# Editing a nanobody against a bacterial cupin

The target is a cupin type-2 domain-containing protein from bacteria, possibly a single domain of it.

Target sequence: MKTATEVVKLDHVISDLLPSCQTGSVEVQRDIPHHEHEPHTHPCDELLHVIRGSITFYIDGEPFTCFKGDRLSLKRNTPHSSKAGPNGCTYVIAVLKS

Starting nanobody, numbered sequentially along the chain: QVQLVESGGGLVQAGGSLRLACIASGRTFSDYSMAWFRQAPGKEREFVAAINRSGNVTYYGESVKGRFTISRDNAKNTVYLQMNRLKPEDTAVYFCAARLGRGLSANRPEGYEFWGQGTQVTVSS

Modelled complex:
Amino acid sequence: MKTATEVVKLDHVISDLLPSCQTGSVEVQRDIPHHEHEPHTHPCDELLHVIRGSITFYIDGEPFTCFKGDRLSLKRNTPHSSKAGPNGCTYVIAVLKS
Amino acid sequence: QVQLVESGGGLVQAGGSLRLACIASGRTFSDYSMAWFRQAPGKEREFVAAINRSGNVTYYGESVKGRFTISRDNAKNTVYLQMNRLKPEDTAVYFCAARLGRGLSANRPEGYEFWGQGTQVTVSS
Repeated sequence: MKTATEVVKLDHVISDLLPSCQTGSVEVQRDIPHHEHEPHTHPCDELLHVIRGSITFYIDGEPFTCFKGDRLSLKRNTPHSSKAGPNGCTYVIAVLKS
Repeated sequence: QVQLVESGGGLVQAGGSLRLACIASGRTFSDYSMAWFRQAPGKEREFVAAINRSGNVTYYGESVKGRFTISRDNAKNTVYLQMNRLKPEDTAVYFCAARLGRGLSANRPEGYEFWGQGTQVTVSS
């Protein structure tokens, strides 16, 4: 069993990103420096929260550069791509399933 | 040619809520991405929130995440900022901004072509 401190921190992250009455999942993604994700969509609404580093999301050609603590909300079926910053990026993705 | 007018500012107690509105005059509001910035006395202008043209992407700075919600109504040429759980640190002049450009990130004030005159929000403890 991990320490109580680790359990409490994870619970806080999950509670903060997923409403208690909302079915969904929370994923952790790490991108190495300058890593790019090609354009794609997701079938569910997503809430992204940056833990470390930076990442720029491109939606309809418009850049949204997110740093530690920033949040970006994407409605389902929104085409987007991304590029991690010079120090990479670790971010959490809350997927809101209906 | 595009004028932005903010409203809804005022005095509110900590823990309270306030809703700002920004009404655009001029053509083609639906072509603009919109943002809110704020500036407290003696500080640099700080990014608060942004919303793209269609409203399917919203983006928030760390200091306001989970408490503020940006939205837009293109039929009314209006963007809103719902501010909940207000803190004294939220005290600032709030500016609405609009852009067509795509060269700079939505959180960079240099990327915004049109600005309102601002509305004062004061949060008392």

All structures and binding changes described here are computational predictions, not experimental observations.

Trial 1. The edit T58G, in the nanobody's CDR2, made computed binding go up. Thr58 had formed a backbone-to-backbone hydrogen bond with Ser73, in a strand of the target. Gly58 kept that bond and added another from its backbone to the same serine. Threonine branches right beside the main chain, so removing it may have let the two backbones settle together more comfortably. The gain came even though CDR3 lost two contacts, the packing of Arg102 on target Glu62 and a hydrogen bond from Asn107 to the backbone of target Thr65. The T58G variant became the working design.

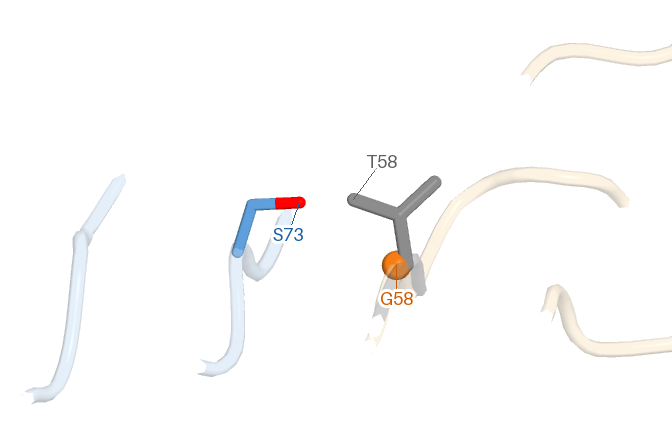
T58G beside target Ser73, with the old side chain in gray, the new one in orange and the target in blue. Each close-up shows one of several predicted models, with close polar atoms joined by dashes; the text counts only contacts that most of the models share.

Trial 2. With V57S, also in CDR2, computed binding went down sharply. Val57 had rested against three hydrophobic target residues, Ile59, Phe64 and Leu72. Serine kept only Ile59 and formed a hydrogen bond to the backbone of target Ser73. Nanobody Asn52 gained a bond to target Asp60, while Asn56 lost its bond to target Thr78 and Arg102 lost its hold on the Asp60 backbone and Gly61. The new polar contacts were probably poor compensation for uncovering a greasy patch. Val57 stayed.

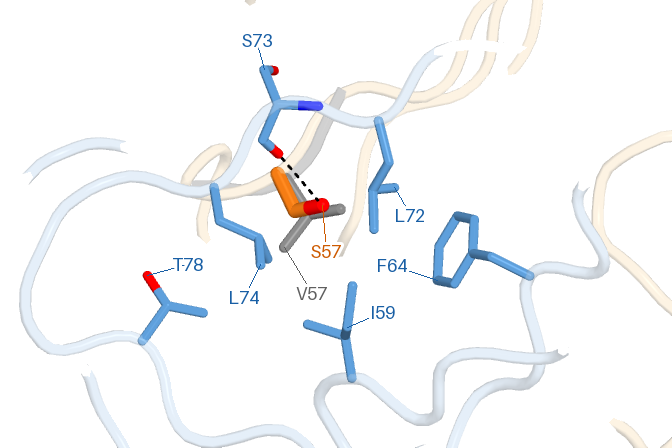
V57S with target Ile59, Phe64, Leu72 and Ser73.

Trial 3. The CDR2 edit G55A was expected to enhance affinity. Glycine and alanine both merely grazed target Lys75, so the contacts did not explain the gain. Alanine allows fewer backbone conformations than glycine and may have steadied the loop, but that is conjecture. The edit was carried forward, giving a working design with T58G+G55A.

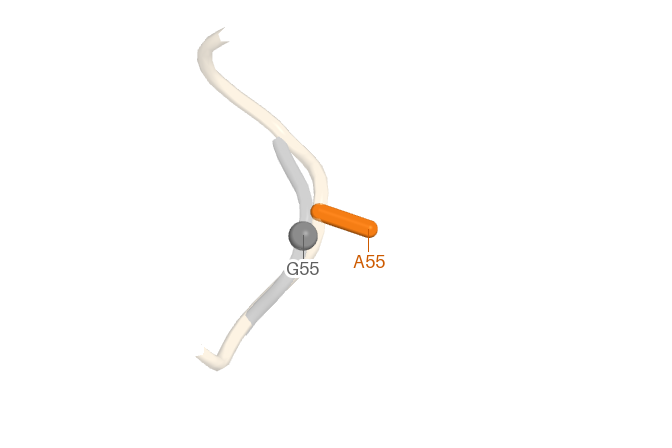
G55A, with no target residue close enough to be drawn.

Trial 4. S105H, in CDR3, brought a large drop in computed binding. Ser105 had lain against target Thr65 and hydrogen-bonded to its backbone. Histidine packed on both Pro63 and Thr65 of the target, but bonded to the threonine's side chain in place of its backbone. Touching more of the target was no help, which suggested that the ring fitted poorly where a small hydroxyl group had met the edge of the strand. The working design kept Ser105.

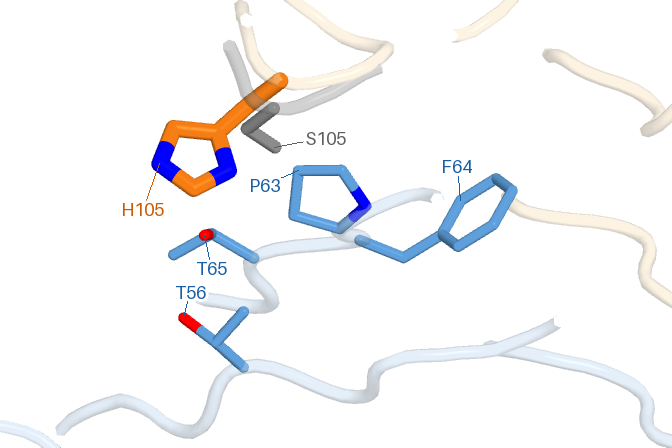
S105H with target Pro63, Phe64 and Thr65.

Trial 5. One residue further along CDR3, A106M was expected to reduce affinity greatly. Methionine preserved both of alanine's contacts, a backbone-to-backbone hydrogen bond with target Pro63 and packing on target Phe64. The visible damage lay elsewhere, as nanobody Arg99 lost both its salt bridge and its packing with target Glu62. The longer side chain may have needed room that the loop could provide only by shifting, at the expense of that charge pair. Ala106 was retained.

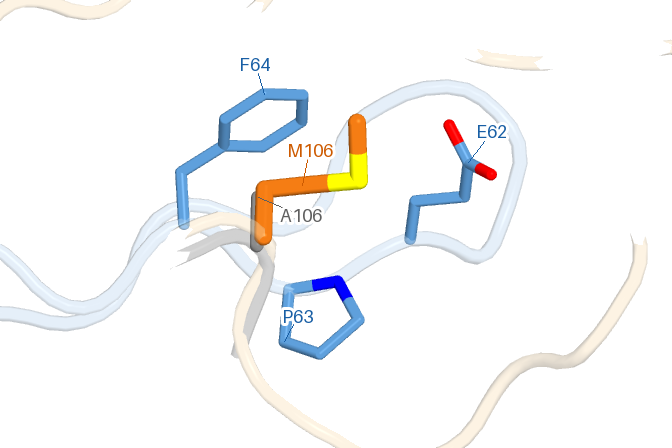
A106M with target Glu62, Pro63 and Phe64.

Trial 6. G58T put the original threonine back into CDR2, and computed binding went down. The backbone pairing with target Ser73 survived, but the extra hydrogen bond to that serine disappeared. Nanobody Asn107 recovered its bond to the backbone of target Thr65, which was not enough to offset the change. This mirrored trial 1 and showed that the predicted preference for glycine over threonine held with Ala55 present. Gly58 remained in the working design.

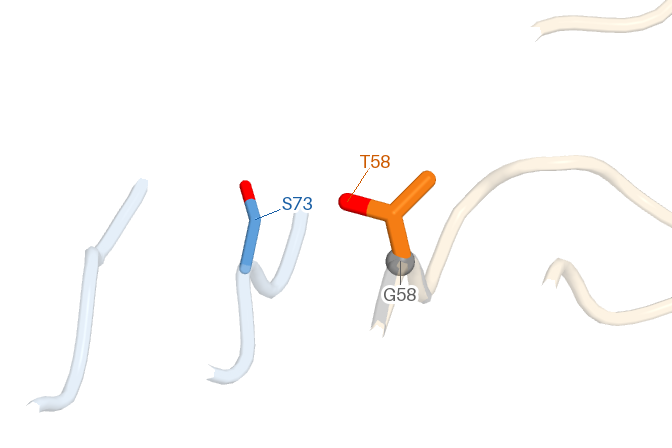
G58T beside target Ser73.

Trial 7. After Y59F, in CDR2, computed binding went up. Tyr59 had packed on target Phe64, Cys66 and Asp70, and had hydrogen-bonded to Asp70 and the backbone of Thr65. Phenylalanine, lacking the hydroxyl, gave up both bonds but kept the packing and extended it to target Leu72. In CDR3, Arg102 gained a salt bridge with target Asp60, and Asn107 regained its bond to the Thr65 backbone. A hydroxyl must shed water to enter an interface, so its bonds may have been worth less than a well-seated nonpolar ring. The working design now carried T58G+G55A+Y59F.

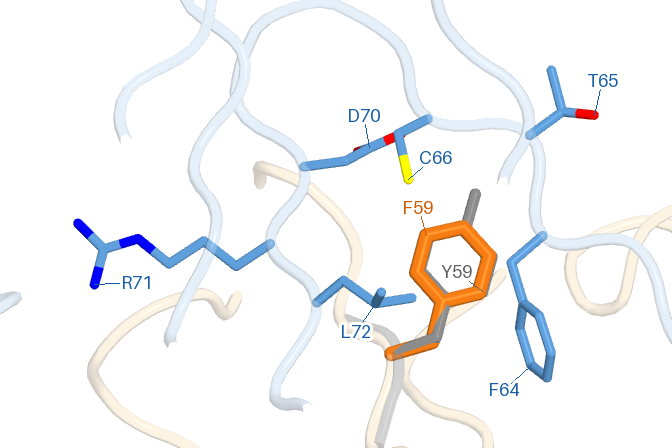
Y59F with target Phe64, Thr65, Cys66, Asp70 and Leu72.

Trial 8. At the same position, F59N sent computed binding steeply down. Asparagine still touched target Phe64 and Leu72 and bonded to the backbone of Arg71, but it no longer reached Cys66 or Asp70. Nanobody Arg102 lost its salt bridge with target Asp60 and its packing on Glu62. New contacts from Asn52 to target Phe64 and from Arg99 to the backbone of target Pro63 did not make up the difference. A short polar amide seemed badly suited to the largely hydrophobic surface that the ring had covered, and Phe59 was kept.

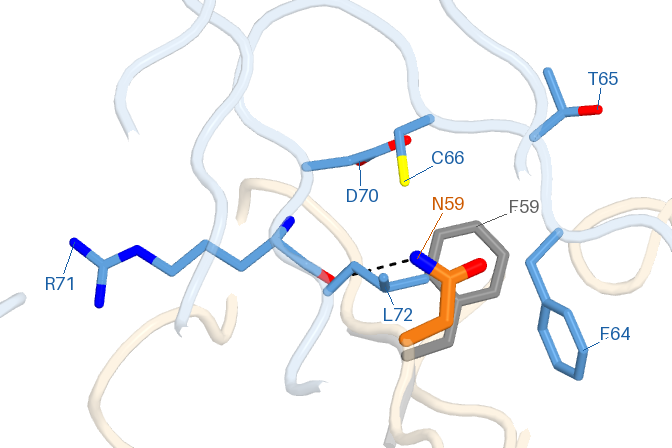
F59N with target Phe64, Cys66, Asp70, Arg71 and Leu72.

Trial 9. F59V was expected to reduce affinity, though less severely than F59N. Valine likewise packed on target Phe64 and Leu72 while falling short of Cys66 and Asp70. The same shifts followed at nanobody Asn52, Arg99 and Arg102, and Ser105 traded its packing on target Thr65 for another hydrogen bond to it. Read together, the variants suggested that both size and polarity mattered here: valine had suitable chemistry but too little reach, while asparagine had neither advantage. The working design was unchanged.

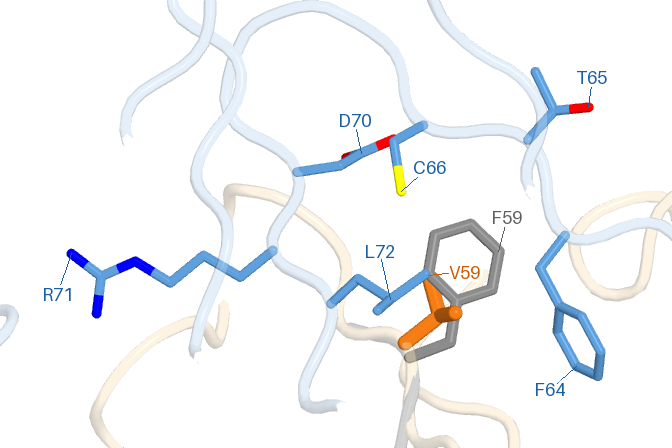
F59V with target Phe64, Cys66, Asp70 and Leu72.

Trial 10. N56D, in CDR2, left computed binding about level. Asn56 had paired its backbone with that of target Lys75, packed on Lys75 and Thr78, and hydrogen-bonded to Thr78, all in a target loop. Aspartate kept only the backbone bond and the packing on Thr78, and its negative charge formed no salt bridge with the lysine. Nearby, nanobody Tyr60 gained packing on target Arg71, while Phe59 lost contact with Leu72. The backbone bond appeared to matter more than the side chain. The edit was not adopted.

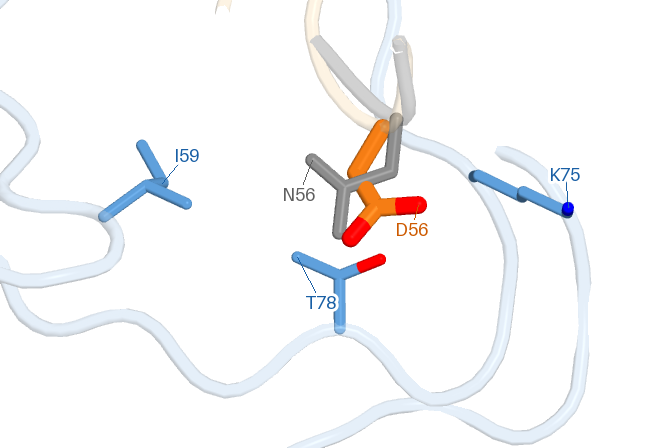
N56D with target Lys75 and Thr78.

Trial 11. With G58R, in CDR2, computed binding hardly moved. Arginine retained the backbone pairing with target Ser73, lost glycine's additional bond and made no side-chain contact of its own. Since threonine had lost the same bond and fared worse, that bond alone could not account for the results at this position, and neither could small size. A more consistent inference was that threonine's branching near the backbone was unwelcome, whereas a long, flexible side chain could keep out of the way. The working design kept Gly58.

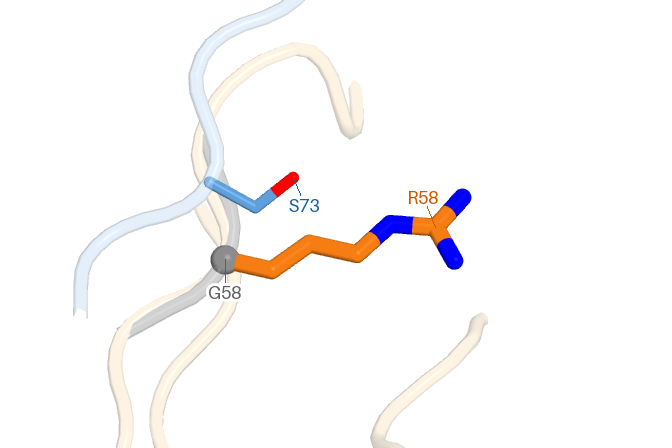
G58R beside target Ser73.

Trial 12. The CDR2 edit N56R was expected to leave affinity essentially unchanged. Arginine maintained the backbone bond with target Lys75 and the packing on Lys75 and Thr78, losing only the hydrogen bond to Thr78. A positive charge beside the lysine carried no evident penalty, just as a negative one had brought no reward. This side chain was probably exposed enough for water to screen its charge. Asn56 stayed in place.

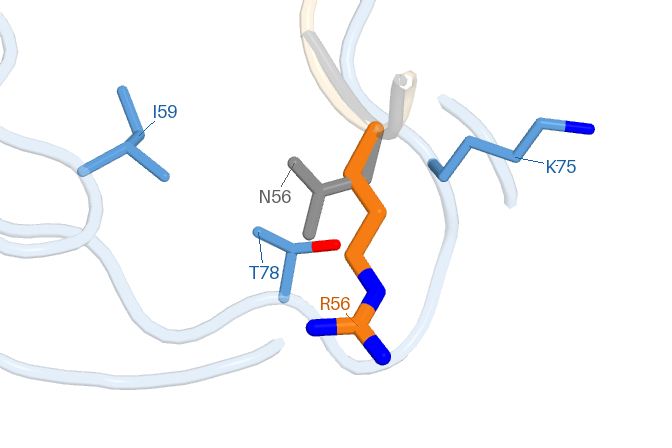
N56R with target Lys75 and Thr78.

Trial 13. S105D, in CDR3, made computed binding go down a long way. Aspartate kept serine's packing on target Thr65 and the bond to its backbone, and even added a bond to its side chain. However, nanobody Arg102 lost its packing on target Gly61 and Glu62. A carboxylate is costly to strip of water, and it may have been unwelcome near this acidic stretch of the target. Histidine had also fared badly, so the position seemed to call for something both small and uncharged. The edit was discarded.

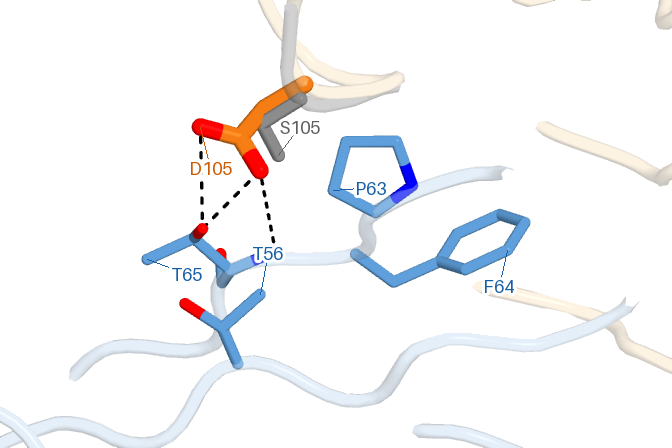
S105D with target Pro63, Phe64 and Thr65.

Trial 14. For N56E, in CDR2, computed binding showed no real change. Glutamate behaved like aspartate, keeping the backbone bond with target Lys75 and the packing on Thr78 while giving up asparagine's other contacts. Again nanobody Tyr60 picked up target Arg71 and Phe59 let go of Leu72. Even with its longer reach, the acid formed no salt bridge with Lys75, reinforcing the idea that this position contributed mainly through its backbone. The working design retained Asn56.

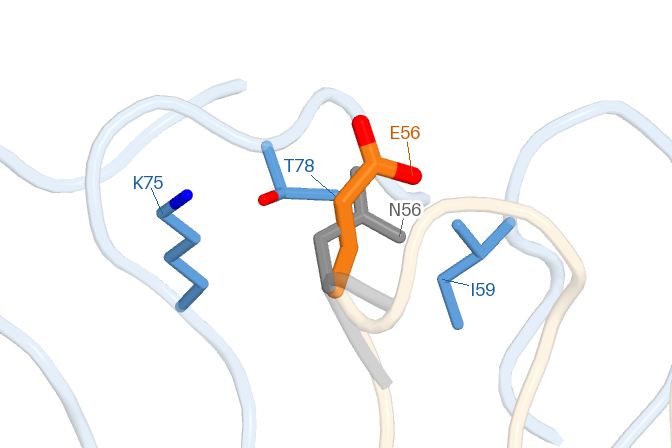
N56E with target Lys75 and Thr78.

Trial 15. R108E reversed a charge in CDR3 and was expected neither to enhance nor to reduce affinity appreciably. Neither arginine nor glutamate made a lasting contact with the target. Even a drastic chemical change can matter little when the side chain has no partner across the interface. Arg108 was left as it was.

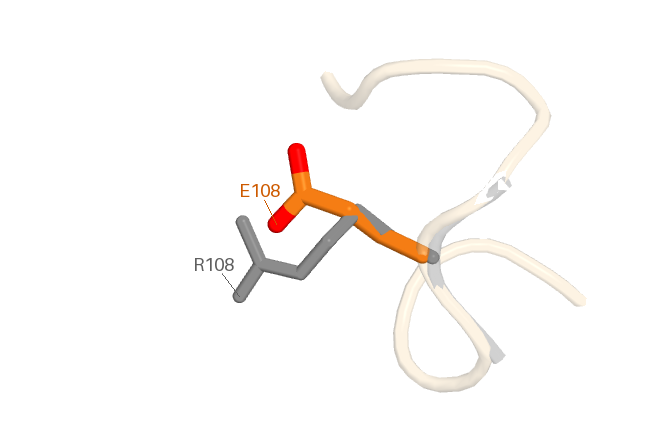
R108E, with no target residue near enough to be shown.

Trial 16. Following L104S, in CDR3, computed binding stayed about the same. Leucine had only brushed target Pro63, and serine did likewise. Unlike Val57, whose replacement by serine had been so costly, Leu104 apparently covered too little of the target for its hydrophobic character to count. The edit was not carried forward.

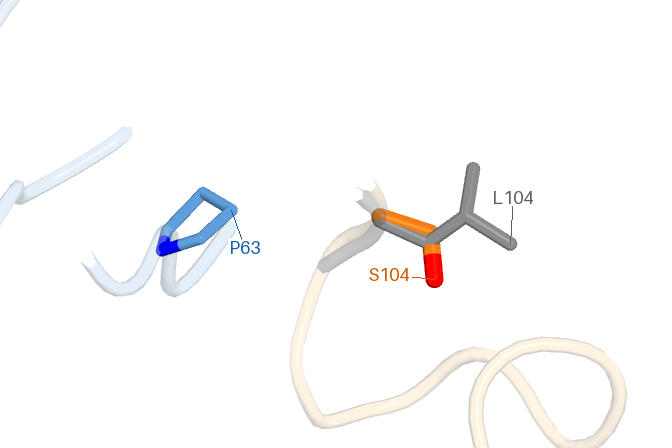
L104S beside target Pro63.

The best design overall was the working design from trial 7, carrying G55A+T58G+Y59F, all in CDR2. It was expected to have greatly enhanced affinity over the starting nanobody, and its interface was predicted with confidence.

Final sequence: QVQLVESGGGLVQAGGSLRLACIASGRTFSDYSMAWFRQAPGKEREFVAAINRSANVGFYGESVKGRFTISRDNAKNTVYLQMNRLKPEDTAVYFCAARLGRGLSANRPEGYEFWGQGTQVTVSS

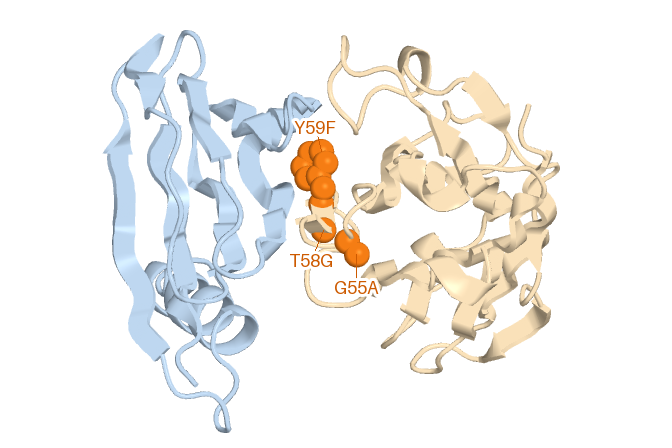
The whole final complex, with the target in pale blue, the nanobody in pale orange and the side chains that differ from the start as orange spheres.

Against this target, the predictions favored a binder that paired backbones with it and covered the hydrophobic patch alongside. Nanobody Asn56, Gly58 and Tyr60 bonded to the backbones of target Lys75, Ser73 and Arg71, while Val57 and Phe59 together covered target Ile59, Phe64, Cys66 and Leu72. Position 57 favored a nonpolar side chain, and position 59 an aromatic ring without a hydroxyl. Glycine or arginine suited position 58 better than threonine, and alanine suited position 55 better than glycine.

In CDR3, the predictions favored a small, neutral serine at 105 against target Thr65 and a compact alanine at 106 against Pro63 and Phe64. Nanobody Arg53 and Arg102 formed salt bridges with target Asp60, and Arg99 formed one with target Glu62. These arginines were never edited, but every large predicted loss except S105H disturbed Arg99 or Arg102, so their contacts looked worth preserving. Positions 56, 104 and 108 tolerated the replacements tried without gaining from them. The changes to avoid were polar residues at 57 or 59, a shorter side chain at 59, bulk at 105 or 106, and negative charge at 105, even where they offered a new hydrogen bond.